How does a soluble protein grip a surface that mixes oily side chains with polar backbone? It has to cover the first without stranding the hydrogen-bonding groups of the second. That was the problem posed by this site, made of strands, helices and loops on an archaeal NYN domain-containing protein.

Our target was: MFPGSTLLENLSRYYIGISYLRKVPSNWFEVIQKIRSSKKDIYILQLINLSSFYSFRQLLFSIYNVLSSFEYGFSRLKNPSNELLLVVSGEDQFSRAVERCGVEVGSEAILVLATKDLKSFYETISDLSQRFGGLLYITPPYLDKSMSKAEKQAIENGALIYL

The starting binder was this nanobody: QVQLVESGGGLVQPGGSLRLSCAASGFTVSQYSLAWFRQAPGKEREGVSWLSAVFGTTTYVDSVKDRFTISRHNANNTVYLQMNMLKPEDTAIYYCAANPFILFRRGPEVFQYWGQGTQVTVSS

This is the structural model for those sequences.
């Protein structure tokens, strides 16, 4: 159960987006660490193995749970980006979350970015796109193609609860 | 280069219908969140209709709900706005817009790509 007005306030404090990385490059870790260290307004910057979760709804609930856990002080980790991997994986230890949901070189991944302001969001996306060779897209193919009519309706109804 | 070009505007009597088209180039409409905005004289630009890339769902401002329909045709890389039962209050410049990345936001500030607009005038 989600409090309606509190949910909208939490989401409205951040610019949140997902992108698709078709092929994780060998330098992905150094790129992510450099961008995290160079941009102070990044709240979440995480890569998640595309094959490690089953639906966009699962990912959205995970993002919401991370934001709520830090807002209300019940997060398990100190870093929201790492917490997202924990929540998506369902593991209680970060090392196991990385094993289950972390990216592998050459595989497909979803990038989650949350920033406190719009300028930082677009600067970060631009920097990531340049460093990853322009492989970022908003919608991965399987998420767009796999939804049945009933699933699409259920997701729409659920999104209204969280917006 | 990314471009959005609207067409299909014009003069129509109250109760009439128009279909606006937005031809996209430089990106694939199936991969972006898409929207129509409008701006009446002396007023701020307001959102009219949204099509979520991720969910494939549509949303409308209350004043046009059940009268307007946003859709896309992937083979033609085109976004449409079907406008039925038009009212004088619908008179505005209509803009097509695309948002490549940001979720949960529908305001004009998050849309990175914009068309030039097409005029719709509803007058008896």
């Amino acid at each position: 159960m989600f409090p309606g007005s509190t949910l909208l306030e939490n989401l409205s404090r951040y610019y949140i987006g997902i992108s698709y990385l078709r092929k994780v490059p060998s330098n992905w870790f150094e790129v992510i660490q450099k961008i995290r260290s160079s941009k102070k307004d990044i709240y979440i910057l995480q890569l998640i193995n595309l094959s490690s979760f089953y639906s966009f709804r699962q990912l959205l609930f995970s993002i919401y749970n991370v934001l709520s856990s830090f807002e209300y002080g019940f997060s398990r980790l100190k870093n929201p980006s790492n917490e997202l991997l924990l929540v998506v994986s369902g593991e209680d230890q970060f090392s196991r979350a990385v094993e289950r949901c972390g990216v592998e070189v050459g595989s497909e991944a979803i990038l989650v970015l949350a920033t406190k302001d719009l300028k930082s969001f677009y600067e970060t996306i631009s920097d990531l796109s340049q460093r990853f060779g322009g492989l970022l897209y908003i919608t991965p193919p399987y998420l767009d193609k796999s939804m049945s009519k009933a699933e699409k309706q259920a997701i729409e109804n659920g999104a209204l609860i969280y917006l | 280069q990314v471009q959005l070009v609207e067409s299909g505007g014009g003069l129509v009597q109250p109760g009439g219908s128009l279909r606006l088209s937005c031809a996209a180039s430089g990106f694939t409409v199936s991969q972006y969140s898409l929207a129509w905005f409008r701006q009446a004289p002396g007023k701020e630009r307001e959102g009219v209709s949204w099509l979520s890339a991720v969910f494939g769902t549509t949303t409308y401002v209350d004043s046009v709900k059940d009268r307007f329909t946003i859709s896309r045709h992937n083979a033609n890389n085109t976004v449409y706005l079907q406008m039925n039962m038009l009212k004088p209050e619908d008179t505005a410049i209509y803009y097509c817009a695309a948002n490549p990345f940001i979720l949960f936001r529908r305001g004009p500030e998050v849309f990175q790509y914009w068309g030039q607009g097409t005029q719709v005038t509803v007058s008896s």

Residues are numbered sequentially along each chain, not by an antibody scheme. All structures and binding effects were computed, and none was tested at the bench. Each mutant was made from the best design so far, which I'll call the template.

## Positions 105 and 112

The predicted outcome of changing arginine 105 to isoleucine and glutamine 112 to valine, both in the binder's CDR3 loop, was a large loss of binding. Arg105 had hydrogen-bonded to the backbone of target Ser12 and Tyr14 and rested against Tyr15, while Gln112 had no steady partner. The mutant could not be placed reliably. Losing arginine's reach and polarity seemed the likelier cause, though it was not isolated.

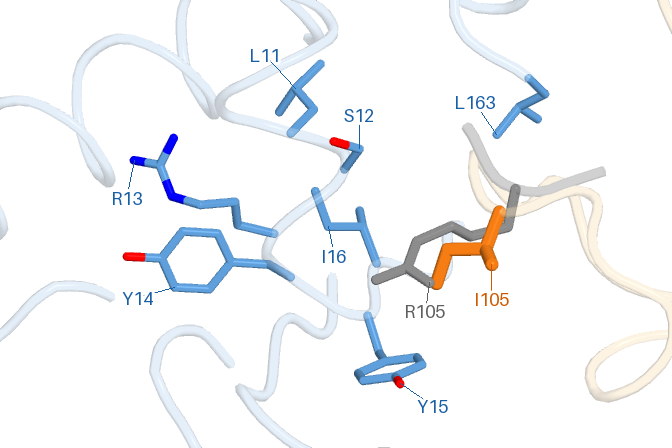
Arginine 105 (gray) to isoleucine (orange), with target residues including Ser12, Tyr14 and Tyr15 in blue. Only one of the repeated predictions is pictured each time, with dashes for its possible hydrogen bonds; some don't hold up in repeat predictions, and the text doesn't count them.

## Position 103

Modeling suggested that leucine 103 to arginine greatly loosened binding. This CDR3 leucine had lain against target Ile16 and Ile18, pairing its backbone with Ile16. With arginine, no convincing complex emerged, probably because burying a charge among hydrocarbons is costly.

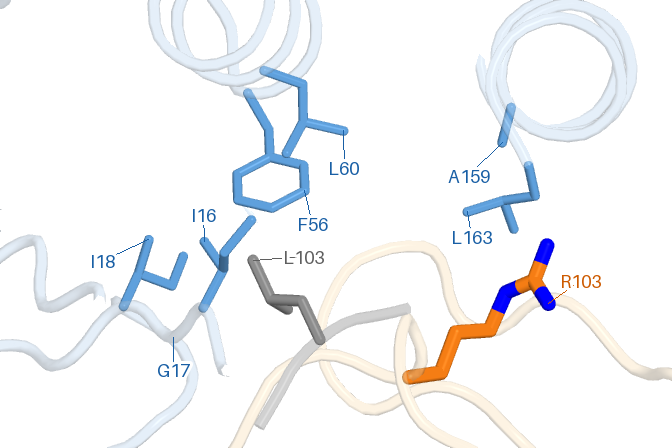
Leucine 103 to arginine, overlaid on the template's pose near target Ile16 and Ile18.

## Positions 30, 57 and 101

Relative to the template, serine 30 to alanine, threonine 57 to serine and phenylalanine 101 to aspartate made the predicted interaction far weaker. Only Phe101 had held steady contacts, with target Phe121 and Ile125. Putting a carboxylate on that oily patch plausibly explained why the mutant found no clear position.

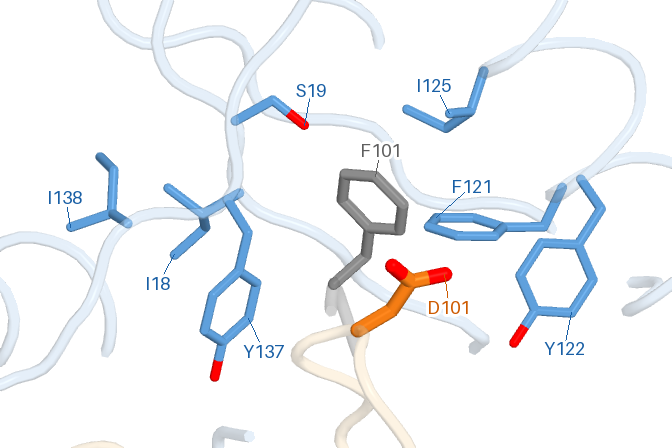
Phenylalanine 101 to aspartate, near target Phe121 and Ile125.

## Positions 32, 102 and 105

For tyrosine 32 to glutamate, isoleucine 102 to serine and arginine 105 to proline, the computed result was a large loss. Tyr32 had grazed target Ile138, Ile102 had covered Phe121 and Tyr122, and Arg105 had bonded to target backbone. No dependable arrangement remained. Serine offers little nonpolar surface and proline constrains a loop, so either could have contributed.

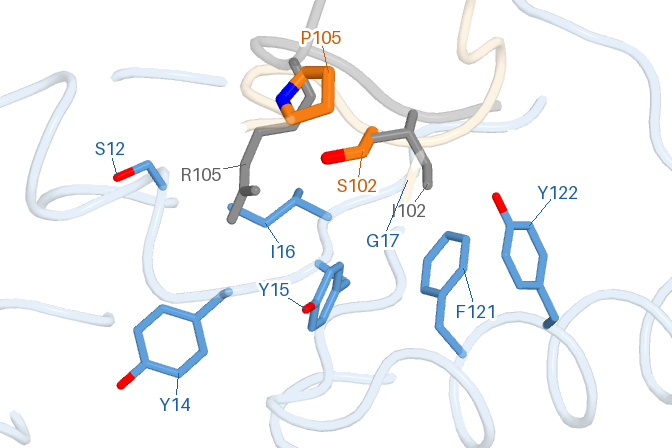
Isoleucine 102 to serine and arginine 105 to proline, near target Ser12, Phe121 and Tyr122.

## Positions 31, 109 and 110

The model indicated that glutamine 31 to histidine, glutamate 109 to tyrosine and valine 110 to tryptophan sharply loosened binding. Gln31 had skimmed the target, while Glu109 had leaned on its Leu118 and Val110 on its Tyr15. The bulkier rings may not have fitted, but the mutant's placement was too uncertain to tell.

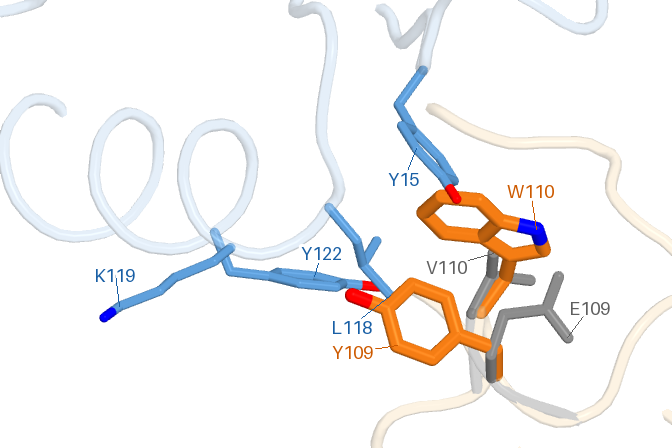
Glutamate 109 to tyrosine and valine 110 to tryptophan, overlaid on the template's pose near target Tyr15 and Leu118.

## Positions 53, 54 and 57

In CDR2, alanine 53 to tyrosine, valine 54 to leucine and threonine 57 to lysine left predicted binding about the same. Leucine kept valine's hydrophobic contact with target Phe56, tyrosine only brushed Ile18 and Leu143, and lysine found no lasting partner. The starting design was still the template.

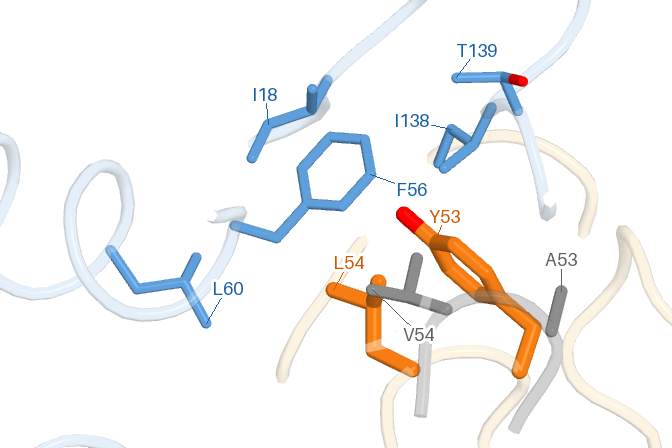
Alanine 53 to tyrosine and valine 54 to leucine, near target Ile18 and Phe56.

## Position 103 again

The predicted effect of leucine 103 to isoleucine was an improvement. Isoleucine preserved the backbone bond and the packing on target Ile16 and Ile18, and also reached Leu60. Elsewhere, binder Phe55 met target Arg57. Moving the side chain's branch point apparently improved the fit while keeping it nonpolar. This became the template.

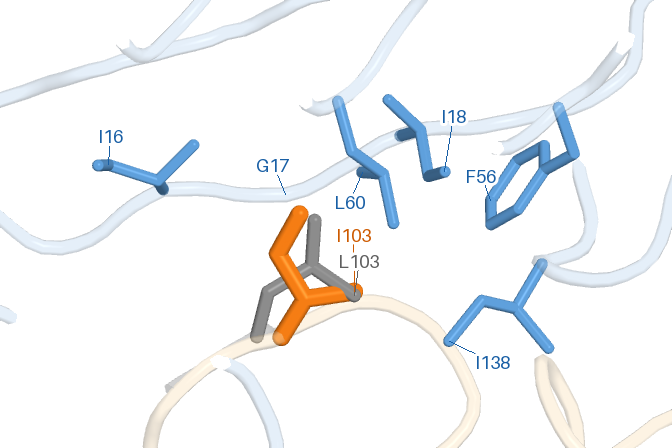
Leucine 103 to isoleucine, near target Ile16, Ile18 and Leu60.

## Position 53

The modeled complex suggested that alanine 53 to glycine left binding essentially unchanged. Alanine had grazed target Ile138 and Thr139, and glycine grazed only Thr139, so the methyl group seemed dispensable. The template was kept.

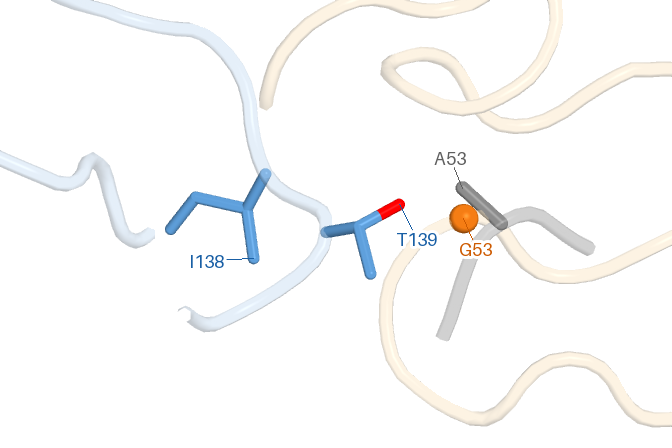
Alanine 53 to glycine, near target Ile138 and Thr139.

## Positions 53, 111 and 112

Together, alanine 53 to glycine, phenylalanine 111 to tryptophan and glutamine 112 to methionine made the predicted interaction stronger. Positions 53 and 111 stayed marginal. Where Gln112 had brushed target Tyr122, the flexible, nonpolar methionine lay along helix residues Ile125, Ser126 and Ser129.

The binder also shifted. Its Gln31 and Pro100 gained backbone hydrogen bonds to target Ile138 and Ser19, respectively. Its Phe101 met Gly17 but lost a backbone bond to Ile18, and its Phe55 stopped packing against Arg57 and Leu60. No single substitution could be credited, and all three were carried forward.

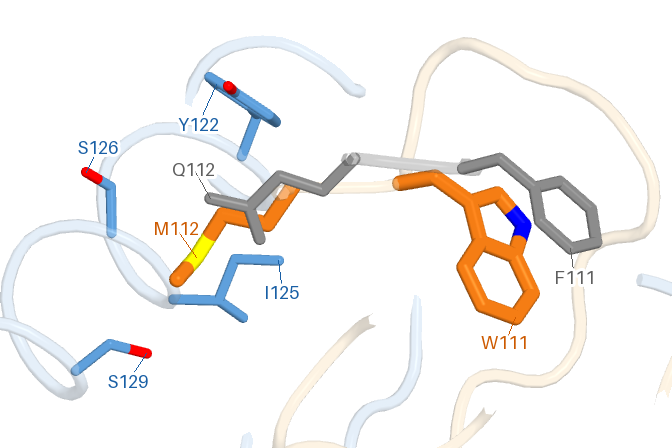
Phenylalanine 111 to tryptophan and glutamine 112 to methionine, near target Tyr122, Ile125 and Ser129.

## Positions 99, 102 and 105

Asparagine 99 to aspartate, isoleucine 102 to phenylalanine and arginine 105 to serine brought a large predicted loss. Asn99 had been peripheral, but Ile102 had by now paired its backbone with target Ile18 and nestled against Phe56 and Ile138. The mutant gave no trustworthy complex, perhaps because phenylalanine crowded that space or serine could not replace arginine's contacts around target Tyr15.

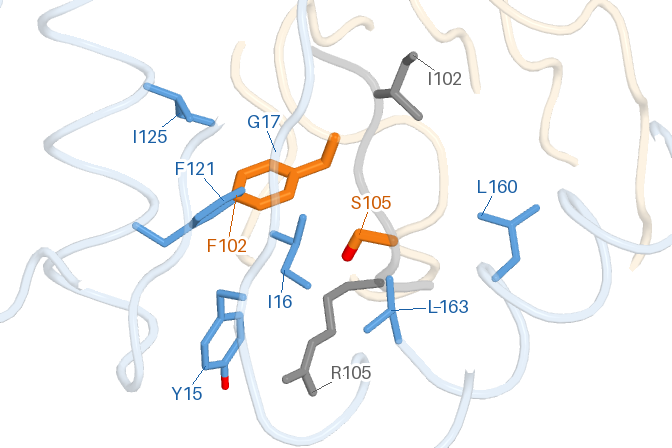
Isoleucine 102 to phenylalanine and arginine 105 to serine, overlaid on the template's pose near target Tyr15 and Phe121.

## Positions 58 and 99

In the model, threonine 58 to aspartate with asparagine 99 to methionine tightened binding. Local contacts did not explain it: position 58 lost a faint touch on target Gln153, and Met99 merely grazed Ile125. Elsewhere, binder Gln31 gained a hydrogen bond to target Arg22 and Pro100 met Leu136, while Phe101 and Met112 shed some packing. Both substitutions entered the template.

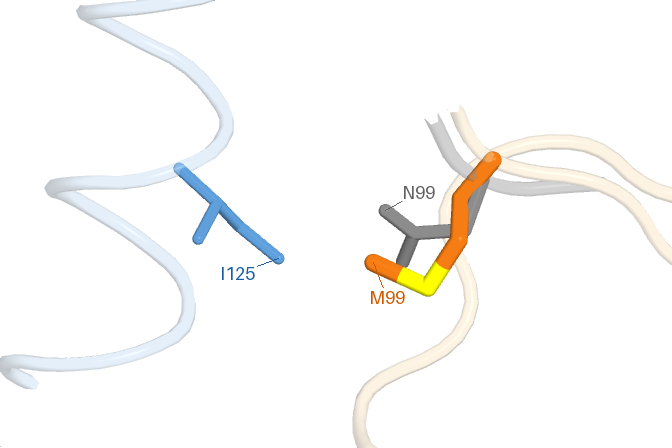
Asparagine 99 to methionine, near target Ile125.

## Positions 53, 55 and 112

Glycine 53 to alanine, phenylalanine 55 to glycine and methionine 112 to glutamine made the computed interaction neither clearly stronger nor weaker. Positions 53 and 55 hardly touched the target before or after. Glutamine still rested on target Ile125 and hydrogen-bonded to Ser129, plausibly a fair exchange for methionine. The template stood.

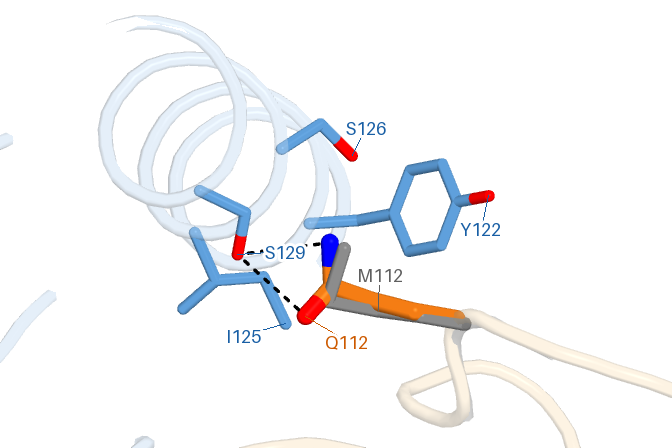
Methionine 112 to glutamine, near target Ile125 and Ser129.

## Positions 55, 104 and 112

The predicted outcome of phenylalanine 55 to histidine, phenylalanine 104 to isoleucine and methionine 112 to glutamine was an improvement. Phe104 had covered target Ile16, Ile18 and Leu60, whereas the smaller isoleucine sat against Leu11, Ser12 and Ile16. Gln112 hydrogen-bonded to target Ser129, and His55 stayed peripheral.

Packing on target Ile18 passed from binder Ile102 to Phe101, and Arg105 lost its bonds to target backbone, which were evidently not essential. The loop may have settled better overall, though the cause was not isolated. All three substitutions were kept.

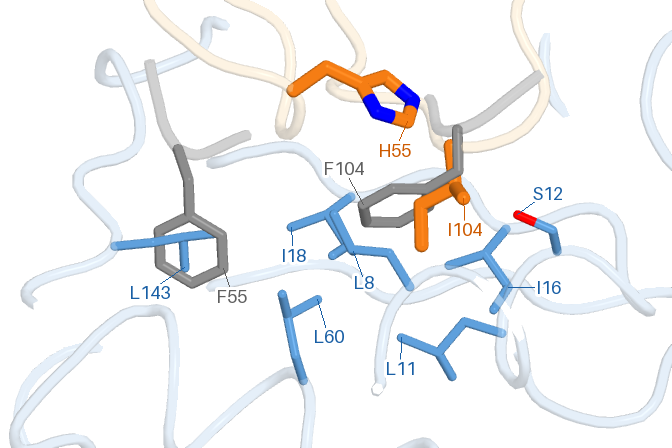
Phenylalanine 55 to histidine and phenylalanine 104 to isoleucine, near target Leu8, Leu11 and Ile16.

## Position 112

Modeling suggested that glutamine 112 to tryptophan greatly loosened binding. Glutamine had hydrogen-bonded to target Ser129, and the mutant could not be confidently positioned. Since methionine had also fitted here, rigid bulk was a likelier problem than the missing bond.

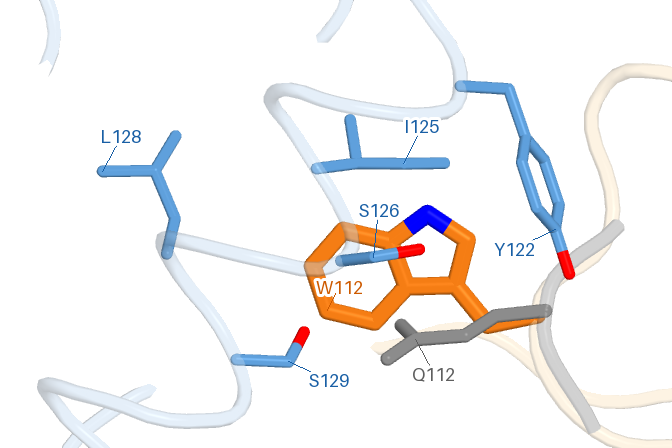
Glutamine 112 to tryptophan, overlaid on the template's pose near target Ile125 and Ser129.

## Positions 33, 101 and 102

Against the same template, serine 33 to arginine, phenylalanine 101 to aspartate and isoleucine 102 to aspartate made the predicted interaction far weaker. Ser33 had only brushed target Ile138, but Phe101 had sat among Ile18, Ile125, Leu128 and Leu136, and Ile102 against Phe56, Ile138 and Pro141. No credible complex emerged, probably because adjacent negative charges suited this hydrophobic center poorly.

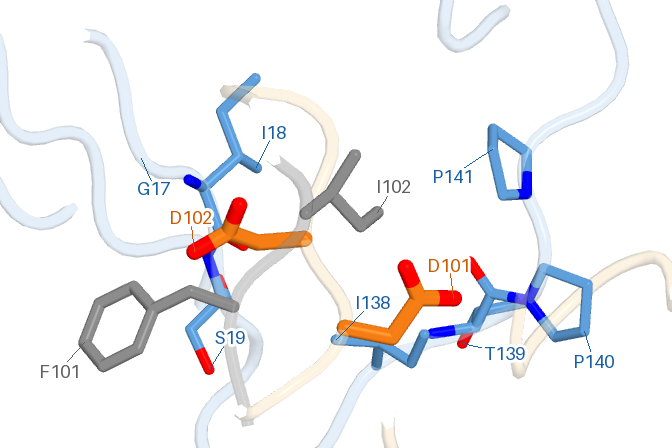
Phenylalanine 101 and isoleucine 102 to aspartate, overlaid on the template's pose near target Ile18 and Ile138.

## What the target wanted

The best design, predicted to bind far better than the start, had acquired Gly53, His55, Asp58, Met99, Ile103, Ile104 and Trp111.

Its sequence was: QVQLVESGGGLVQPGGSLRLSCAASGFTVSQYSLAWFRQAPGKEREGVSWLSGVHGTDTYVDSVKDRFTISRHNANNTVYLQMNMLKPEDTAIYYCAAMPFIIIRRGPEVWQYWGQGTQVTVSS

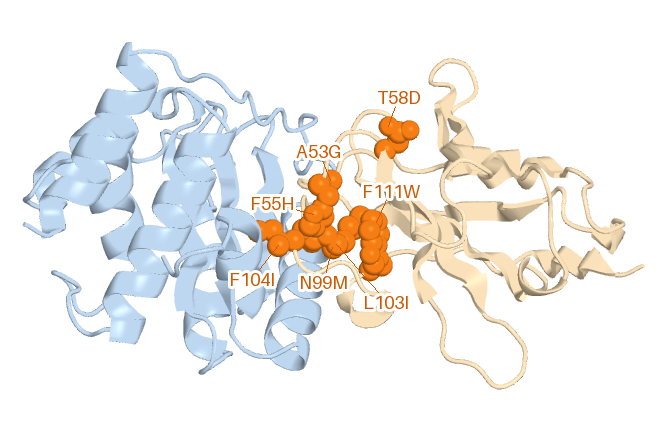
The final complex, with the target pale blue, the binder pale orange and changed side chains as orange spheres.

The predictions favored a hydrophobic CDR3 core, with phenylalanine at 101 and isoleucines at 102 through 104, anchored by backbone pairing with target Ile18. Around it, binder Val54 and Val110 added nonpolar packing, while the long polar side chains of Gln31, Arg105 and Gln112 hydrogen-bonded to target Arg22, Tyr15 and Ser129, respectively. Methionine also served at 112, and positions 53 and 55 tolerated variety.

They disfavored arginine at 103 and tryptophan at 112. Less certainly, because the substitutions came in groups, they argued against charge at 101 or 102, other replacements of Ile102 or Arg105, and large rings at 109 and 110.